# Fitting a helical minibinder to a Variovorax BPSL0761 family protein

This site posed a problem of mixed chemistry. Its leucine, methionine and aromatic side chains offered surfaces to bury, but among them lay charged and polar groups, which are costly to cover without a partner. The target was a BPSL0761 family protein from Variovorax, possibly a single domain of it, and the binder was a 93-residue minibinder that met it with two helices.

Target sequence: MTTPYERTRAILHTREFLEELQSVQKSPDLPDTLRRRAKALARHYPESWHVHQMHAHMPAFFDPPDSVSGDP

Starting binder: HKKKSKKSKKSKKWLKRAKKIFKDEQEFMKEFAKEYAKLRKEIKKLKKKKKDDDEDEEVEKLEKLLKLMKKYWKGFGDINELIKELMYAAANS

This is the structural model for those sequences.
Amino acid sequence: MTTPYERTRAILHTREFLEELQSVQKSPDLPDTLRRRAKALARHYPESWHVHQMHAHMPAFFDPPDSVSGDP
Amino acid sequence: HKKKSKKSKKSKKWLKRAKKIFKDEQEFMKEFAKEYAKLRKEIKKLKKKKKDDDEDEEVEKLEKLLKLMKKYWKGFGDINELIKELMYAAANS
């Protein structure tokens, strides 16, 4: 079972991971086909403003995106 | 050590992150699917009532949310498949 904090964090971290997969520097041995797939998925994967909208409509299910960006 | 360690560390860090994302996404998708089903039922119920301007506006807002959740659900599924392929590729390298 996950918490609203964990659900919001998972979305934001997954988005960061998709960007990492597109970077040859951060993921040097990734096949180009998977890199292109990560790019295509990132175009449609939730952004912070989408999570904000989902939090506004389902506040018990998602925390606001600002509350989980506490990493320095 | 450094040459092998440097390349190995990037692969290892990347794989650890993929495994954590996979676990978190798997649990999240299950709970998200339950919320999606609840919302679909609520929209059907409101449409059967049919009627004043406030209910039409509420239904429209909920349908927009449902459409957004459906898009995310498909995206979560695609991400999980990508993560499985990444873990498979790392294991076979």

Every structure and every gain, loss or tie described here was computed, not measured. Each candidate was made from the best design so far, the incumbent, and compared with it.

## Arg17 to Phe

Binder Arg17, in the first helix, formed salt bridges with target Glu16 and Glu20, hydrogen-bonded to the His13 backbone and lay against Phe17. With phenylalanine there, predicted affinity decreased. No reliable pose emerged, but an aromatic ring could not have replaced those polar bonds.

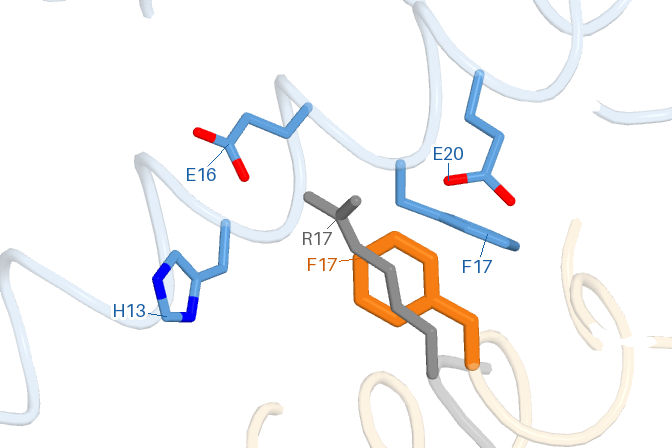
Arg17 to Phe beside target His13, Glu16, Phe17 and Glu20, with the old side chain gray, the new one orange and target residues blue. These views use one predicted model apiece and draw its polar contacts as dashes; the text goes by what most predictions agree on, which may be fewer bonds.

## Arg17 to Met and Leu86 to Phe

This candidate replaced the same arginine along with binder Leu86, which touched target Phe17, Leu21 and Leu30 from the second helix. The pair was predicted to diminish binding, and its placement was uncertain. Lost charge or a crowding ring could have been responsible.

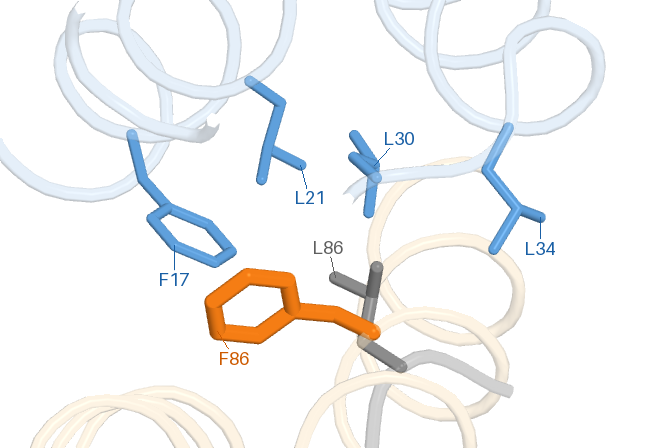
Leu86 to Phe, overlaid on the incumbent's pose, near target Phe17, Leu21, Leu30 and Leu34.

## Ile21 to Met and Glu31 to Ile

Binder Ile21 rested on target Thr14 and Phe17. Binder Glu31 touched target Met1 and Phe61, hydrogen-bonded to Thr2 and paired with Arg7. Predicted affinity was lower after both edits, with no dependable pose. Losing the carboxylate was a plausible cause, though neither edit was tested alone.

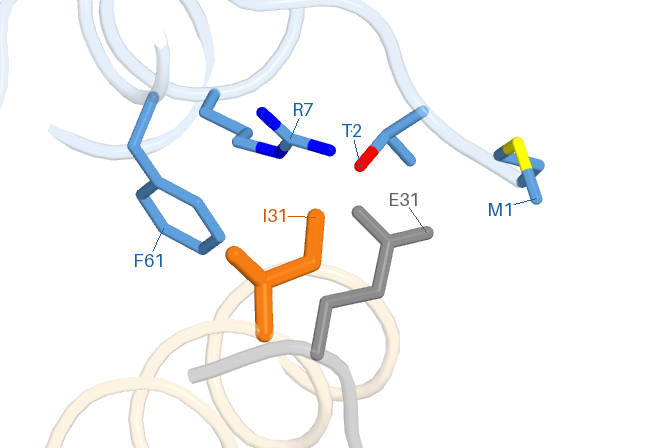
Glu31 to Ile, overlaid on the incumbent's pose, near target Met1, Thr2, Arg7 and Phe61.

## Glu31 to Asp

The binder's acid facing target Thr2 and Arg7 was shortened by one methylene. Predicted affinity increased greatly, and this candidate became the incumbent. Asp31 kept the salt bridge and the hydrogen bonds to Thr2's side chain and backbone. A less flexible side chain may have made the same bonds at a smaller entropic cost.

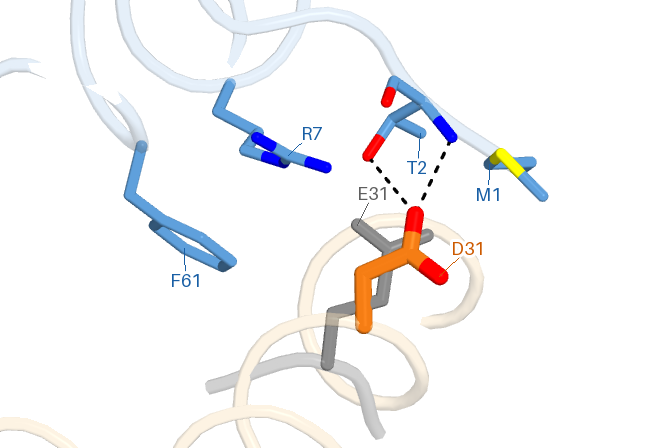
Glu31 to Asp among target Met1, Thr2, Arg7 and Phe61.

## Ser11 to Asp and Ala18 to Arg

Binder Ser11, in a loop, hydrogen-bonded to target Asp29, while binder Ala18 sat against target Phe17. The candidate came out far behind in the prediction and could not be placed reliably. Either edit might have been at fault, since one set acid against acid and the other put a long cation in a small nonpolar space.

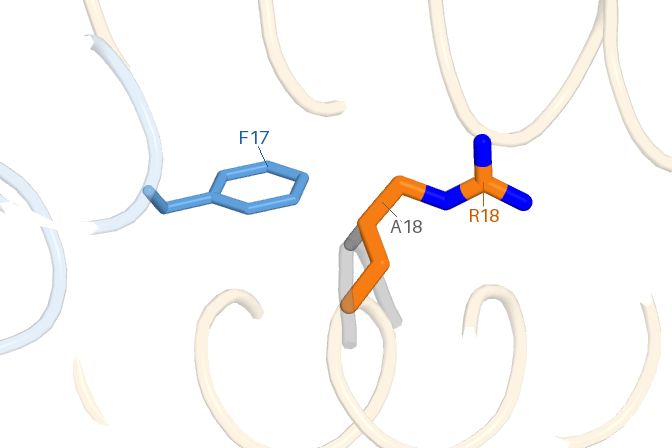
Ala18 to Arg next to target Phe17.

## Phe28 to Gln and Glu85 to Trp

Binder Phe28 contacted target Arg7, Ile11 and Phe62, and binder Glu85 formed a salt bridge with target Arg37. Together the edits were expected to reduce affinity. Gln28 reached only Arg7, and Trp85 leaned on Arg37 without pairing its charge. The lost salt bridge may have mattered, but the effects could not be separated.

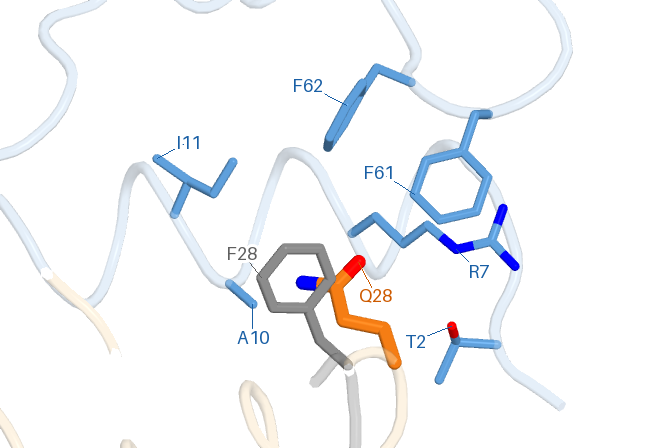
Phe28 to Gln near target Arg7, Ile11, Phe61 and Phe62.

## Ala18 to Pro and Leu86 to Met

Both binder residues touched target Phe17, and Leu86 now also met Leu21 and Leu34. Predicted affinity decreased sharply, and no trustworthy pose was found. Proline, which lacks the backbone NH that helices rely on, was the likelier culprit, although methionine may have contributed.

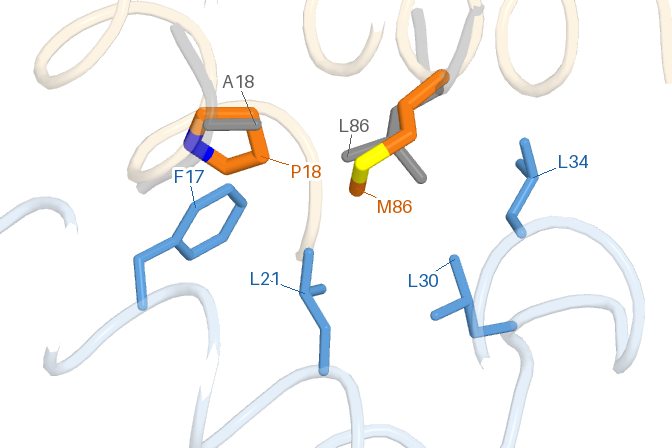
Ala18 to Pro and Leu86 to Met beside target Phe17, Leu21, Leu30 and Leu34.

## Ala89 to Phe

Near the end of the second helix, binder Ala89 only grazed target Leu34. Phenylalanine was predicted to boost binding and was carried forward. Its ring reached target Leu30, Pro31 and Leu34, probably burying a nonpolar patch that a methyl group had left open.

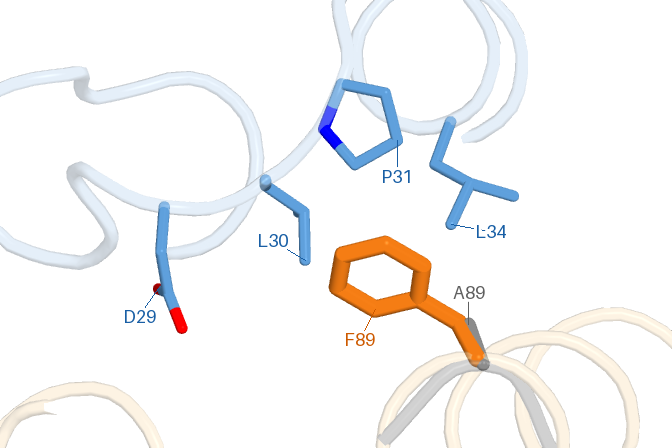
Ala89 to Phe near target Asp29, Leu30, Pro31 and Leu34.

## Arg17 to Asp

Here the binder charge that paired with target Glu16 and Glu20 was reversed. Predicted affinity was lower. Asp17 still touched target Phe17 but brought a negative charge close to Glu20. All three replacements of this arginine had removed a cation, suggesting that the acidic patch favored one.

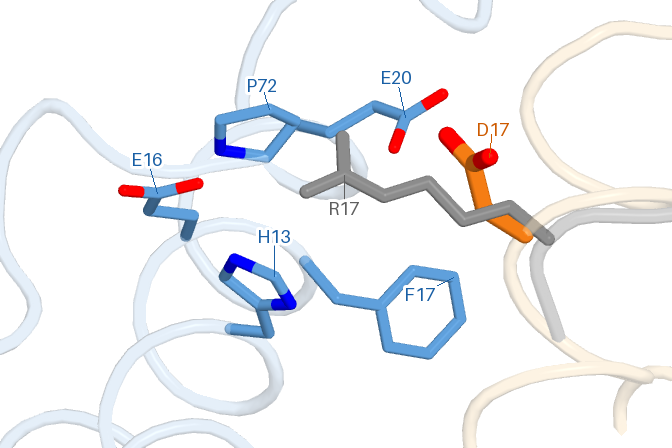
Arg17 to Asp near target His13, Glu16, Phe17 and Glu20.

## Lys12 to Leu and Phe28 to Ala

Binder Lys12, in a loop, had no lasting target contact, whereas Phe28 lay against target Arg7, Ile11 and Phe62. This candidate came out ahead in the prediction and became the incumbent.

Leu12 made no steady contact either, and Ala28 touched only Arg7. Elsewhere, binder Glu25 gained target Ala10 and binder Leu68 gained His50 and Met54, while binder Phe76 lost Ile11 and Tyr45. The helices may have resettled, but similar shifts had accompanied Gln28, so the contacts did not explain the gain, and neither edit could be credited alone.

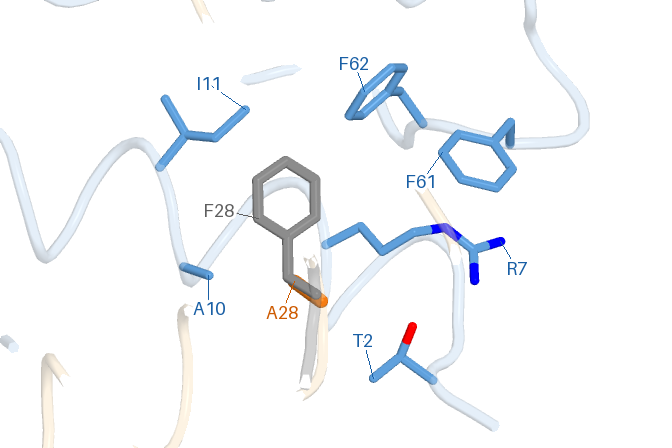
Phe28 to Ala near target Arg7, Ala10, Ile11 and Phe62.

## Tyr72 to Asn

Binder Tyr72, in the second helix, packed against target Ile11, Tyr45 and Pro46. Asparagine was expected to reduce affinity substantially. Only the Pro46 contact survived, suggesting that a small amide could not fill the space the ring had occupied.

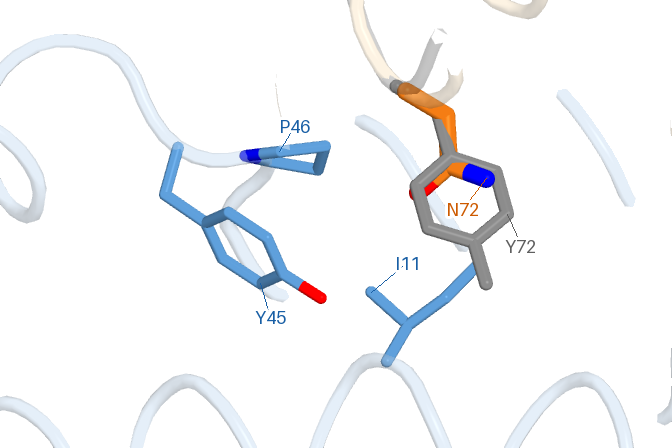
Tyr72 to Asn beside target Ile11, Tyr45 and Pro46.

## Lys13 to Arg

Binder Lys13, in the first helix, made no persistent contact with the target. Predicted affinity was essentially unchanged, so the incumbent stayed. Arginine kept the charge and likewise found no partner.

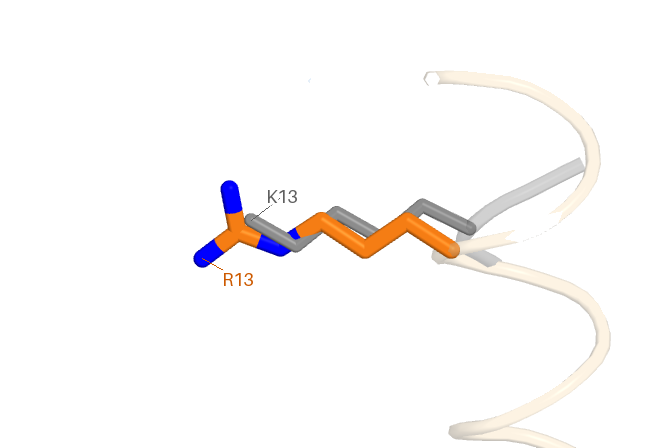
Lys13 to Arg, with no target residue near enough to draw.

## Glu81 to Ala

Binder Glu81 just brushed target Arg37. The alanine candidate came out about level in the prediction and was not kept. Its contact was equally faint, so this acid had probably contributed little.

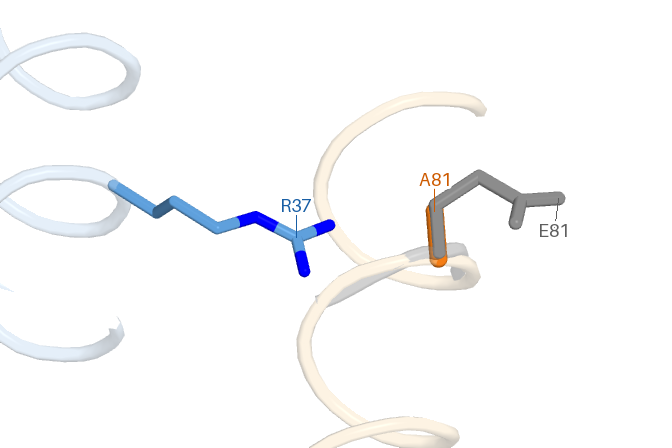
Glu81 to Ala near target Arg37.

## Glu85 to Asp

This edit shortened the binder acid that paired with target Arg37. Predicted affinity held steady, leaving the incumbent in place. Asp85 preserved the salt bridge, perhaps because the flexible arginine could meet either length.

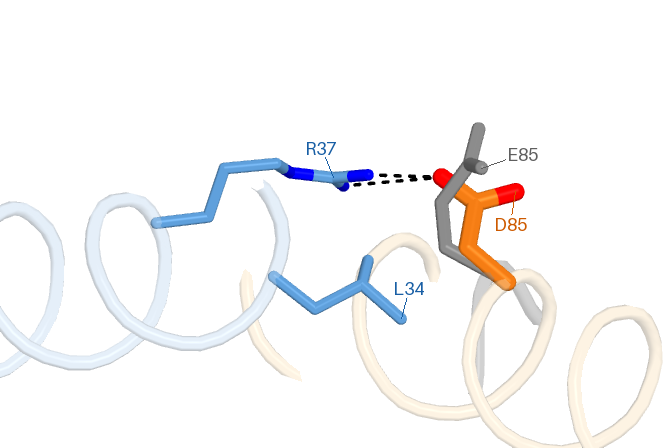
Glu85 to Asp beside target Leu34 and Arg37.

## Glu27 to Lys

Binder Glu27, in the first helix, made only glancing contact with target Thr2. Reversing its charge was predicted to diminish binding. Lys27 was just as marginal, and binder Lys71 lost its contact with target Pro46. These contacts gave no clear explanation.

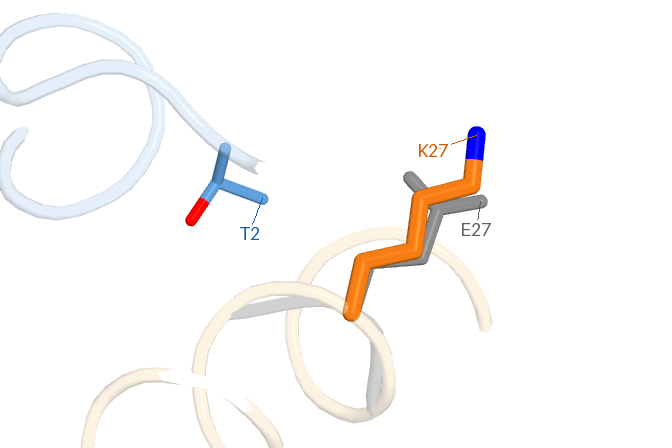
Glu27 to Lys near target Thr2.

## Asp78 to Glu

Binder Asp78 rested against target Leu41. Lengthening it made no appreciable difference to predicted affinity, and the edit was dropped. Glu78 touched the same leucine and gained no charged partner.

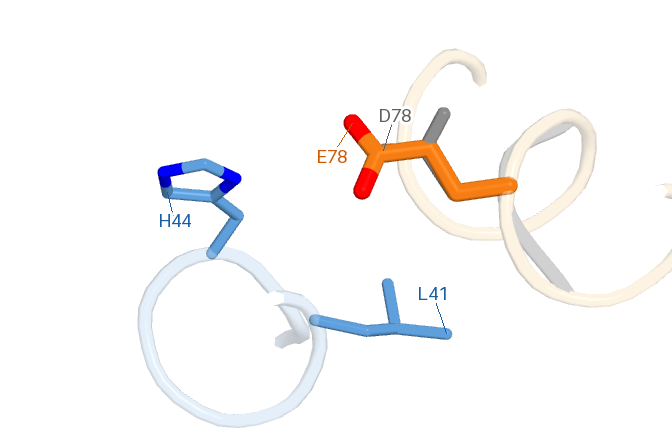
Asp78 to Glu beside target Leu41 and His44.

## Gly75 to Ile

Binder Gly75, in the second helix, lightly touched target Leu41 and Tyr45. With isoleucine, predicted affinity was much lower. Ile75 packed against target His44 and Tyr45, and binder Tyr72 gained a hydrogen bond to Tyr45. However, binder Lys71 lost its bond to the His44 backbone, and binder Glu25 and Phe32 lost target Ala10 and Phe61, respectively. The branched side chain probably wedged the surfaces apart.

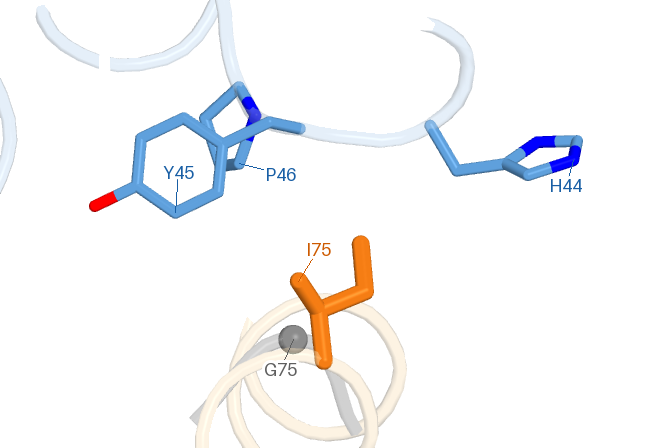
Gly75 to Ile beside target His44, Tyr45 and Pro46.

## The resulting design

The best design carried Glu31 to Asp, Ala89 to Phe, Lys12 to Leu and Phe28 to Ala. Its predicted affinity was far higher than that of the start, and its interface was modelled with confidence.

Final binder: HKKKSKKSKKSLKWLKRAKKIFKDEQEAMKDFAKEYAKLRKEIKKLKKKKKDDDEDEEVEKLEKLLKLMKKYWKGFGDINELIKELMYFAANS

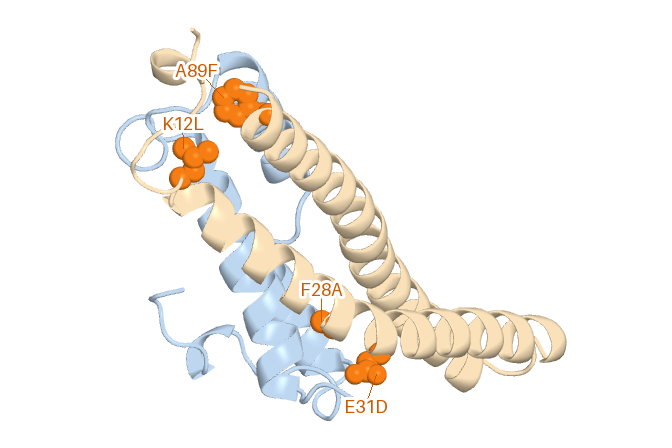
The final complex, with the target pale blue, the binder pale orange and side chains that differ from the start as orange spheres.

## What this target wants from a binder

The predictions favored complementary charges at two positions on the binder's first helix: a short acid at 31 for target Thr2 and Arg7, and arginine at 17 near target Glu20. At binder position 85, either acid served target Arg37.

They also favored aromatic rings at binder position 72, against target Ile11, Tyr45 and Pro46, and at 89, against Pro31 and Leu34. No ring was needed at 28, at least alongside Leu12. Binder Ile21, Phe32, Leu65, Leu68, Ile79, Leu82 and Leu86 supplied further nonpolar packing, and Glu25 hydrogen-bonded to target Thr14 and Tyr45, although none was tested singly.

The changes to avoid, by these predictions, were bulk at binder Gly75, a small polar residue at 72, loss of the cation at 17 and lysine at 27. Arginine or proline at 18 and nonpolar replacements of the acids at 31 and 85 were also suspect, on the weaker evidence of paired edits.